Student: A phenylalanine on one of the target's helices sits in the middle of this site. The target is a uracil DNA glycosylase superfamily protein from Gammaproteobacteria, and the design is a 70-residue minibinder.

Target: MKTLPISAAGFGDTTAGIRVYIANRPPMAEYADLVTMQPLHSGETELINRACGNGWRKVFNVYAKLLFALDTKQFAFTQHAGSWQQYRDQYLLQAGSNTALMFSMPELQPAKGAVHIIAGRTHAKALLEAGLPAQLSWLNNEFAVDKHNRLLVCPYFDYRQLNNEKLAFLARLIGALDEAQ

Starting binder: MSKKIDKTIISLLKPLIKQIKKAKAKDAQQVTTRLKILKNFAKDSKNPKIKKLKKQAEKAYDKFVKKNLS

This is the structural model for those sequences.
């Protein structure tokens, strides 16, 4: 298990409103020592796909599909894109997207309002063992919620594990974080 | 729109009901939080099975609270 960076490290905006956490970065020299947030440029997701294979293509595709499943009255991520493919290629994880893909420990600051999504139960358990101060309520073996910290756990970003129905459910969980209870 | 996740809601409610019926006082936070979340997803459902499961979960929870928490 790799040592988790102390400071925020990942792709996308430093102040992203939605942050997805995965265990491993793309195995490319350009990212080996990344210790900060780095917005992607147009075409960079395709370069990662070509260099690292379909697993990464699925991560970017599922991420874009998730954002397209969000309630557009509540979230504006996709308002300028006609399709999830256009969003993936032109906006996702780029500067100004308000999205991030994180390779570091979540910084849980509820007052700042970011949504944190840990993709995969195994990664969530590893983060808890490393000291993540979360109080997860598991809905099943795949999904968990910590509403106070605006934190969710879901299956890994892979079509087999996070199919369209589960992706719609995840989108509803995200929306529910802002509901009064 | 709610039909899109009905199978998922059903798959979550059935195990929750079983969990509540076997729950002890130490499980209170977990079962309370799970029920609160799933009730929110089920509250406006027109699916008869979801309506029935929601009522069953609420009934089981009320018994749990009376037996273990009051």
């Amino acid at each position: 298990m790799k040592t988790l960076p102390i400071s925020a490290a990942g792709f996308g905006d430093t102040t992203a409103g939605i942050r997805v956490y995965i265990a491993n970065r793309p195995p490319m020299a350009e990212y080996a020592d990344l210790v900060t947030m780095q917005p992607l440029h147009s075409g960079e997701t395709e370069l990662i796909n070509r260099a690292c294979g379909n697993g990464w293509r699925k991560v970017f595709n599922v991420y874009a599909k998730l954002l397209f499943a969000l309630d557009t009255k509540q979230f504006a991520f996709t308002q300028h894109a006609g399709s999830w493919q256009q969003y993936r290629d032109q906006y996702l994880l780029q500067a100004g997207s308000n999205t991030a893909l994180m390779f570091s420990m979540p910084e849980l600051q509820p007052a700042k309002g970011a949504v944190h999504i840990i993709a995969g139960r195994t990664h969530a358990k590893a983060l808890l063992e490393a000291g993540l101060p979360a109080q997860l309520s598991w809905l099943n073996n795949e999904f968990a919620v910590d509403k106070h910290n605006r934190l969710l756990v879901c299956p890994y970003f892979d079509y087999r594990q996070l199919n369209n129905e589960k992706l719609a459910f995840l989108a509803r969980l995200i929306g529910a974080l802002d509901e009064a209870q | 729109m709610s039909k899109k996740i009905d199978k998922t809601i059903i798959s979550l409610l059935k195990p929750l009901i079983k969990q509540i019926k076997k729950a002890k006082a130490k499980d209170a936070q977990q079962v309370t939080t799970r029920l609160k979340i799933l009730k929110n997803f089920a509250k406006d459902s027109k699916n008869p099975k979801i309506k029935k499961l929601k009522k069953q979960a609420e009934k089981a929870y009320d018994k749990f609270v009376k037996k273990n928490l009051s």

How do they fit together?

Tutor: That residue is Phe169. The binder meets it with Ile5 from an opening loop, Thr8 and Leu12 from the first helix, and Phe41 from the second, which also reaches the target's Ser137 and Leu139. Every structure and outcome here is computed, with nothing measured.

Student: Would a binder with Asp6 to Val be preferred over the starting design for engaging the target?

Tutor: No, it is predicted to bind far worse. Asp6, near the start of the first helix, only grazes the target's Glu165, and the variant has no reliable pose. So faint a contact doesn't explain the loss. Aspartate often stabilizes the beginning of a helix, a role valine may fill poorly.

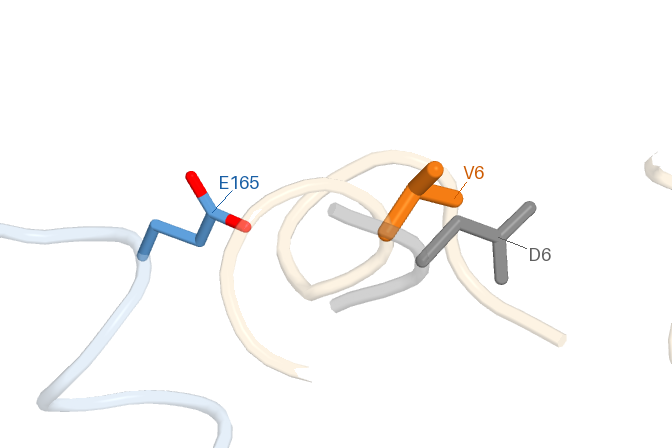
Asp6 to Val beside the target's Glu165, with the old side chain gray, the new one orange and target residues blue. Throughout, dashed lines are the polar contacts of just the one model drawn; the description keeps to bonds found in a majority of the models.

Student: Leu12 to Tyr: good idea or bad idea for binding?

Tutor: Bad idea; predicted affinity drops sharply. Leu12 rests against the target's Leu139, Asn140 and Phe169, and with tyrosine the model cannot place the binder with confidence. The larger ring may simply not fit there.

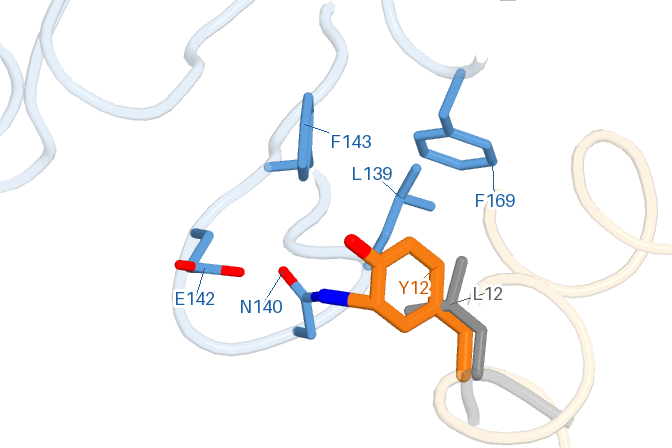
Leu12 to Tyr, with the target's Leu139, Asn140, Phe143 and Phe169.

Student: Assuming a variant with Lys4 to Phe and Arg34 to Tyr were built, would it beat the starting design?

Tutor: Probably not; it is expected to fall far short. Lys4 lies against the target's Ala168, while Arg34, on the second helix, touches Leu139 and hydrogen bonds to its backbone. No trustworthy pose emerges with the two rings. Each removes a positive charge, and their effects can't be separated.

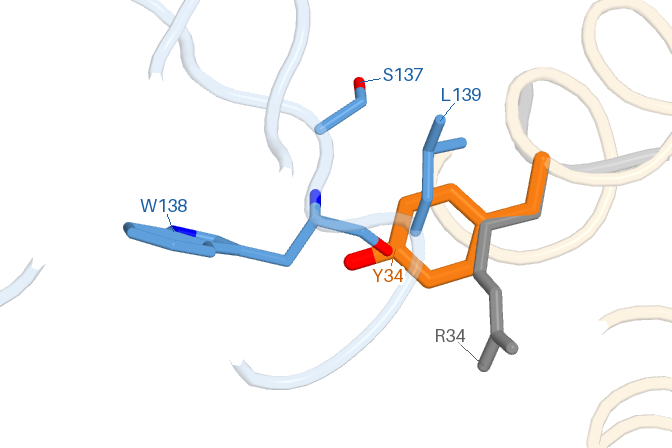
Arg34 to Tyr, laid onto the earlier design's pose, near the target's Ser137, Trp138 and Leu139.

Student: Is binding worse or better with Asp6 to Asn and Arg34 to Glu?

Tutor: Much worse, by prediction, and the placement is uncertain. Glutamate cannot donate the hydrogen bond that arginine offers the target's Leu139 backbone. That is a plausible cause, but Asp6 also loses its charge and could share the blame.

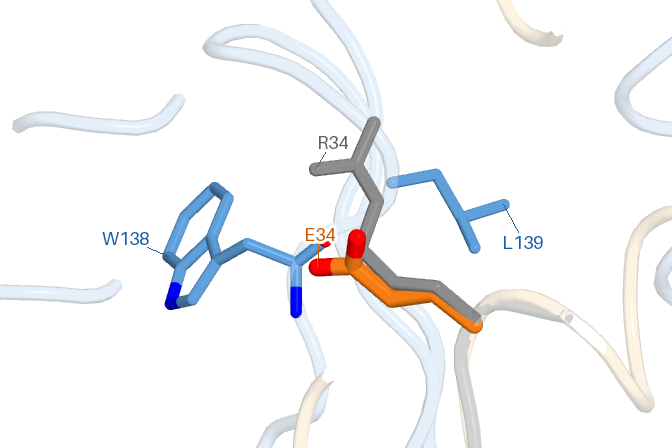
Arg34 to Glu, laid onto the earlier design's pose, beside the target's Trp138 and Leu139.

Student: What would you expect from Leu12 to Ala together with Ile37 to Tyr?

Tutor: Expect roughly unchanged binding, so the starting design stays. Ala12 loses the target's Phe169 and just brushes Leu139 and Asn140. On the second helix, Tyr37 keeps isoleucine's contacts with Leu139 and Val145 and adds Leu173. The binder's Asn40 gains a backbone hydrogen bond with Arg172 and its Phe41 reaches Ala176, while its Ile5 leaves Arg172. The changes might offset each other, or both might be neutral.

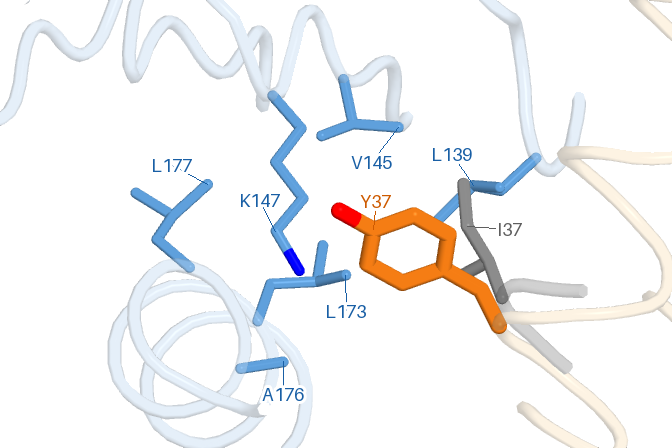
Ile37 to Tyr among the target's Leu139, Val145, Lys147 and Leu173.

Student: Would Lys4 to Glu be preferred over the starting design?

Tutor: No, the starting design is predicted to bind better. Lysine's contact with the target's Ala168 gives way to an uncertain pose. The target's Glu165 is nearby, so a negative charge in this loop may be repelled.

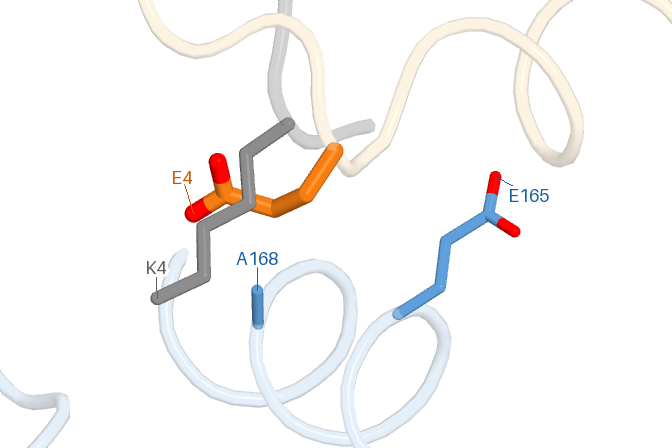
Lys4 to Glu near the target's Glu165 and Ala168.

Student: Gln30 to Asp: good idea or bad idea?

Tutor: Good idea; predicted affinity rises, and this becomes the best design so far. Gln30, on the second helix, has no consistent contact, whereas Asp30 lightly touches the target's Ser137. The binder's Arg34 also moves its hydrogen bond from the backbone of Leu139 to that of Trp138. Aspartate, one turn from that arginine, may help position it.

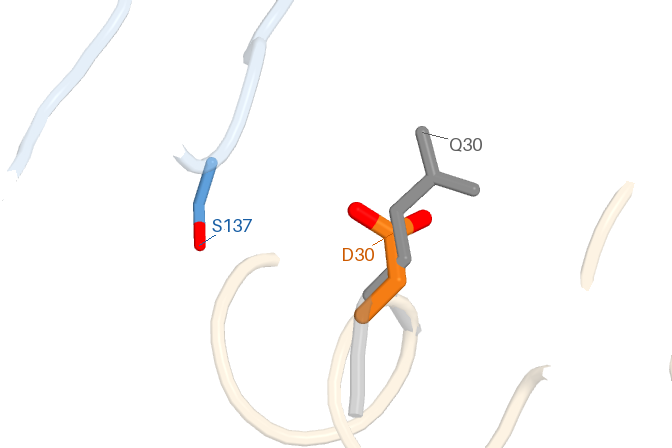
Gln30 to Asp beside the target's Ser137.

Student: If Leu12 to Asn and Lys36 to Met were added, would that beat the best design so far?

Tutor: Probably not; predicted binding is far weaker, with no dependable pose. Leu12 meets the target's Leu139, Asn140 and Phe169, and Lys36, on the second helix, meets Gln181. A polar amide may be a poor match for the leucine and phenylalanine, though this step doesn't isolate it.

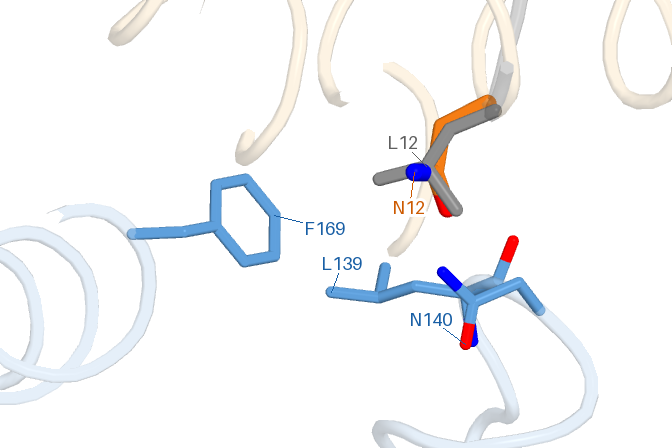
Leu12 to Asn, with the target's Leu139, Asn140 and Phe169.

Student: Is binding worse or better with Asp6 to Pro and Arg34 to Met?

Tutor: Far worse in the model, which finds no convincing arrangement. Methionine could preserve arginine's packing against the target's Leu139, but its side chain cannot donate the hydrogen bond to Trp138. Proline also constrains the backbone where Asp6 skims Glu165. Either could matter.

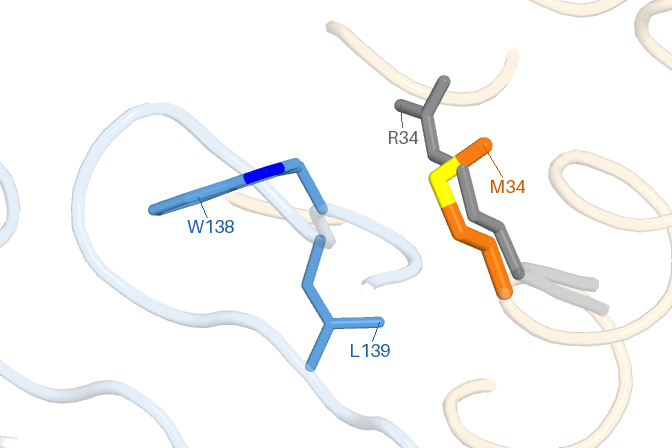
Arg34 to Met beside the target's Trp138 and Leu139.

Student: What would you expect if Ile5 to Val and Phe41 to Asp were applied?

Tutor: Expect much weaker binding, likely. Ile5 covers the target's Ala168, Phe169 and Arg172, and Phe41 covers Phe169, Arg172 and Leu173. The variant cannot be placed reliably. Valine trims only one carbon, while aspartate puts a charge against a greasy patch, so I suspect the latter more, without proof.

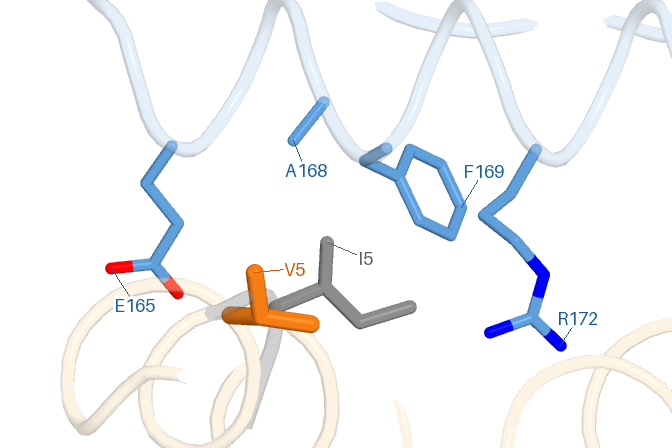
Ile5 to Val, laid onto the earlier design's pose, with the target's Ala168, Phe169 and Arg172.

Student: Would a variant with Lys36 to Ile and Asn40 to Trp be preferred over the best design so far?

Tutor: Yes, it is predicted to bind far better, and both changes join Asp30. Asn40, on the second helix, makes a hydrogen bond to the target's Glu179; Trp40 instead spreads across Arg172, Gly175, Ala176, Glu179 and Ala180. Ile36 keeps lysine's contact with Gln181 and adds Ala180.

Small target side chains there plausibly leave room for a broad ring, though the credit belongs to the pair. The gain comes even as the binder's Lys7 loses its backbone hydrogen bond with Glu165 and its Ile37 leaves Leu139 and Val145.

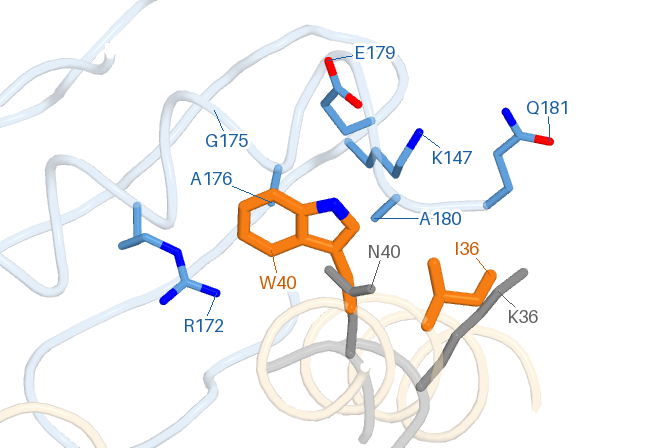
Asn40 to Trp and Lys36 to Ile, with the target's Arg172, Ala176, Glu179, Ala180 and Gln181.

Student: Phe41 to Asn: good idea or bad idea?

Tutor: Bad idea; computed binding drops steeply. The ring's packing against the target's Phe169, Arg172 and Leu173 is replaced by a backbone hydrogen bond with Arg172. The binder's Ile37 regains Val145, but its Ile36 and Trp40 both lose Ala180, and Ile36 loses Gln181 too. The ring apparently supplies hydrophobic contact and helps seat its neighbors.

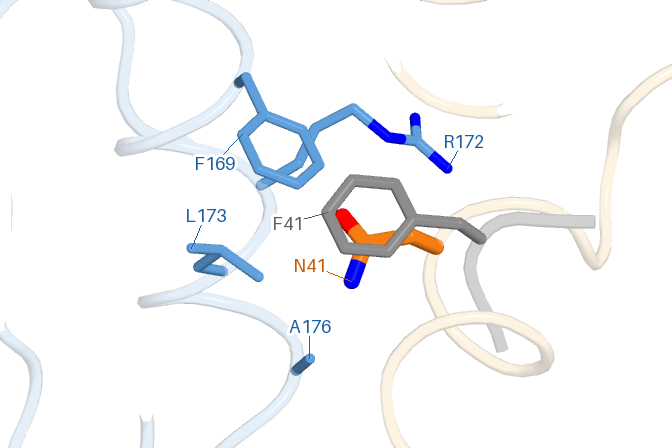
Phe41 to Asn, with the target's Phe169, Arg172 and Leu173.

Student: Assuming Leu12 to Ala were built on its own now, would it beat the best design so far?

Tutor: Most likely, yes, and it is carried forward. Ala12 keeps only the target's Leu139, giving up Asn140 and Phe169, and the binder's Trp40 slips off Gly175. Along the first helix, however, Thr8 reaches Phe143, Ile9 reaches Phe169, and Lys7 recovers its backbone hydrogen bond with Glu165.

A small nonpolar residue may let this helix settle closer, which fits the poor results with bulky tyrosine and polar asparagine. The earlier tie with alanine involved Tyr37 and a different background.

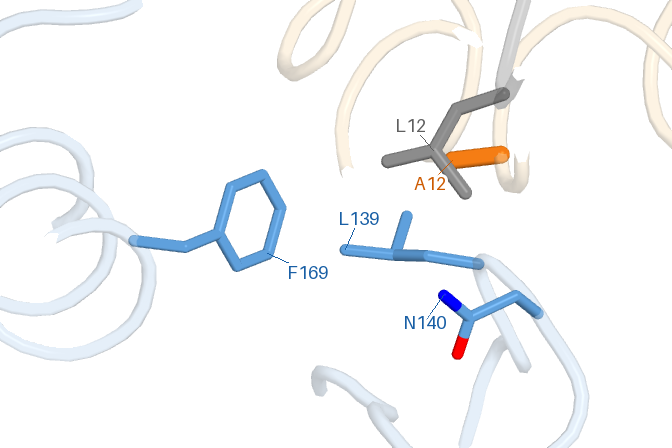
Leu12 to Ala, with the target's Leu139, Asn140 and Phe169.

Student: Is binding worse or better with Ser11 to Glu?

Tutor: Worse, according to the prediction. Ser11, on the first helix, hydrogen bonds to the target's Asn140, which glutamate hardly reaches. The binder's Thr8 also loses Phe143, although its Trp40 regains Gly175. A short hydroxyl seems to suit this gap better than a long, charged side chain.

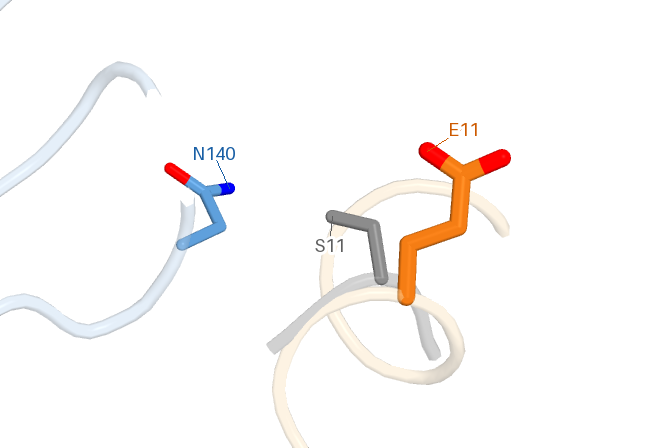
Ser11 to Glu beside the target's Asn140.

Student: What would you expect from Thr33 to Val?

Tutor: Expect about the same binding, so threonine stays. Both residues lean from the second helix onto the target's Ser137. They have similar shapes, which suggests the hydroxyl adds little.

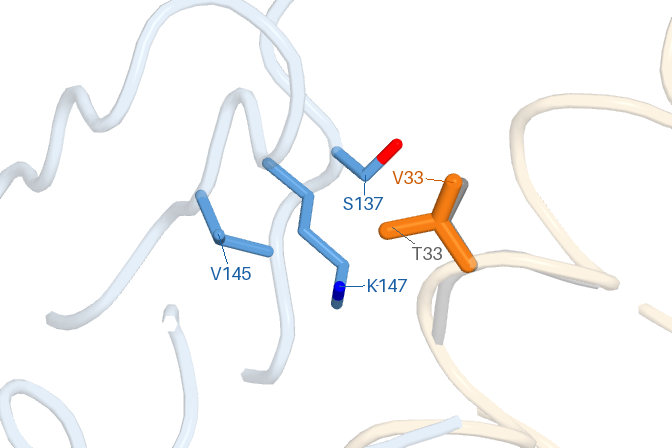
Thr33 to Val, with the target's Ser137, Val145 and Lys147.

Student: Would Ile5 to Glu with Arg34 to Gln be preferred over the best design so far?

Tutor: No, it is predicted to bind much more weakly. Glu5 forms a salt bridge with the target's Arg172 but abandons Ala168 and Phe169. Gln34 keeps Leu139 but loses Ser137 and Trp138, including the hydrogen bond. The binder's Lys4 now touches Glu165, yet its Lys7 and Thr8 lose their backbone hydrogen bonds there, and Thr8 leaves Phe143. The new salt bridge apparently cannot cover the combined losses.

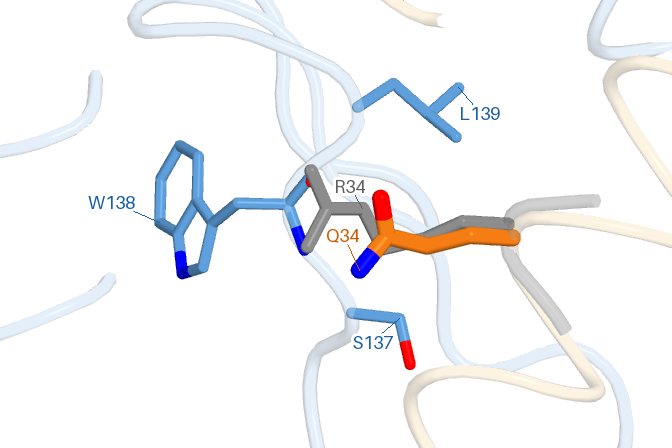
Arg34 to Gln, with the target's Ser137, Trp138 and Leu139.

Student: Which design comes out on top?

Tutor: The one carrying Leu12 to Ala, Gln30 to Asp, Lys36 to Ile and Asn40 to Trp. It is predicted to bind far better than the start, with a confidently modelled interface.

Final binder: MSKKIDKTIISALKPLIKQIKKAKAKDAQDVTTRLIILKWFAKDSKNPKIKKLKKQAEKAYDKFVKKNLS

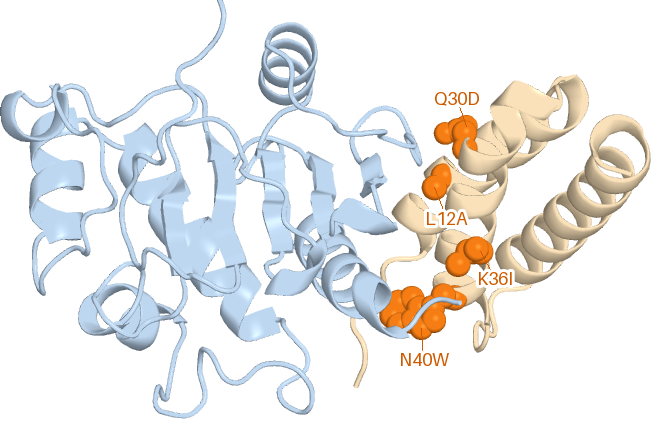
The final complex, with the target pale blue, the binder pale orange and side chains that differ from the start as orange spheres.

Student: So what does this target want from a binder?

Tutor: The predictions favor hydrophobic cover around the target's Phe169, supplied by the binder's Ile5, Ile9 and especially Phe41. They favor Trp40 and Ile36 together, over the target's stretch from Arg172 to Gln181, and a small nonpolar residue at binder position 12, against Leu139.

Around these, they favor well-placed hydrogen bonds from binder to target: Lys7 and Thr8 to Glu165, Ser11 to Asn140, Asp30 to Ser137, and Arg34 to the Trp138 backbone. Every variant lacking Arg34 fares badly, though always alongside another change. Binder position 33 accepts threonine or valine.

They disfavor a polar residue at binder position 41, a bulky ring at 12, glutamate at 4 or 11, and valine in place of Asp6.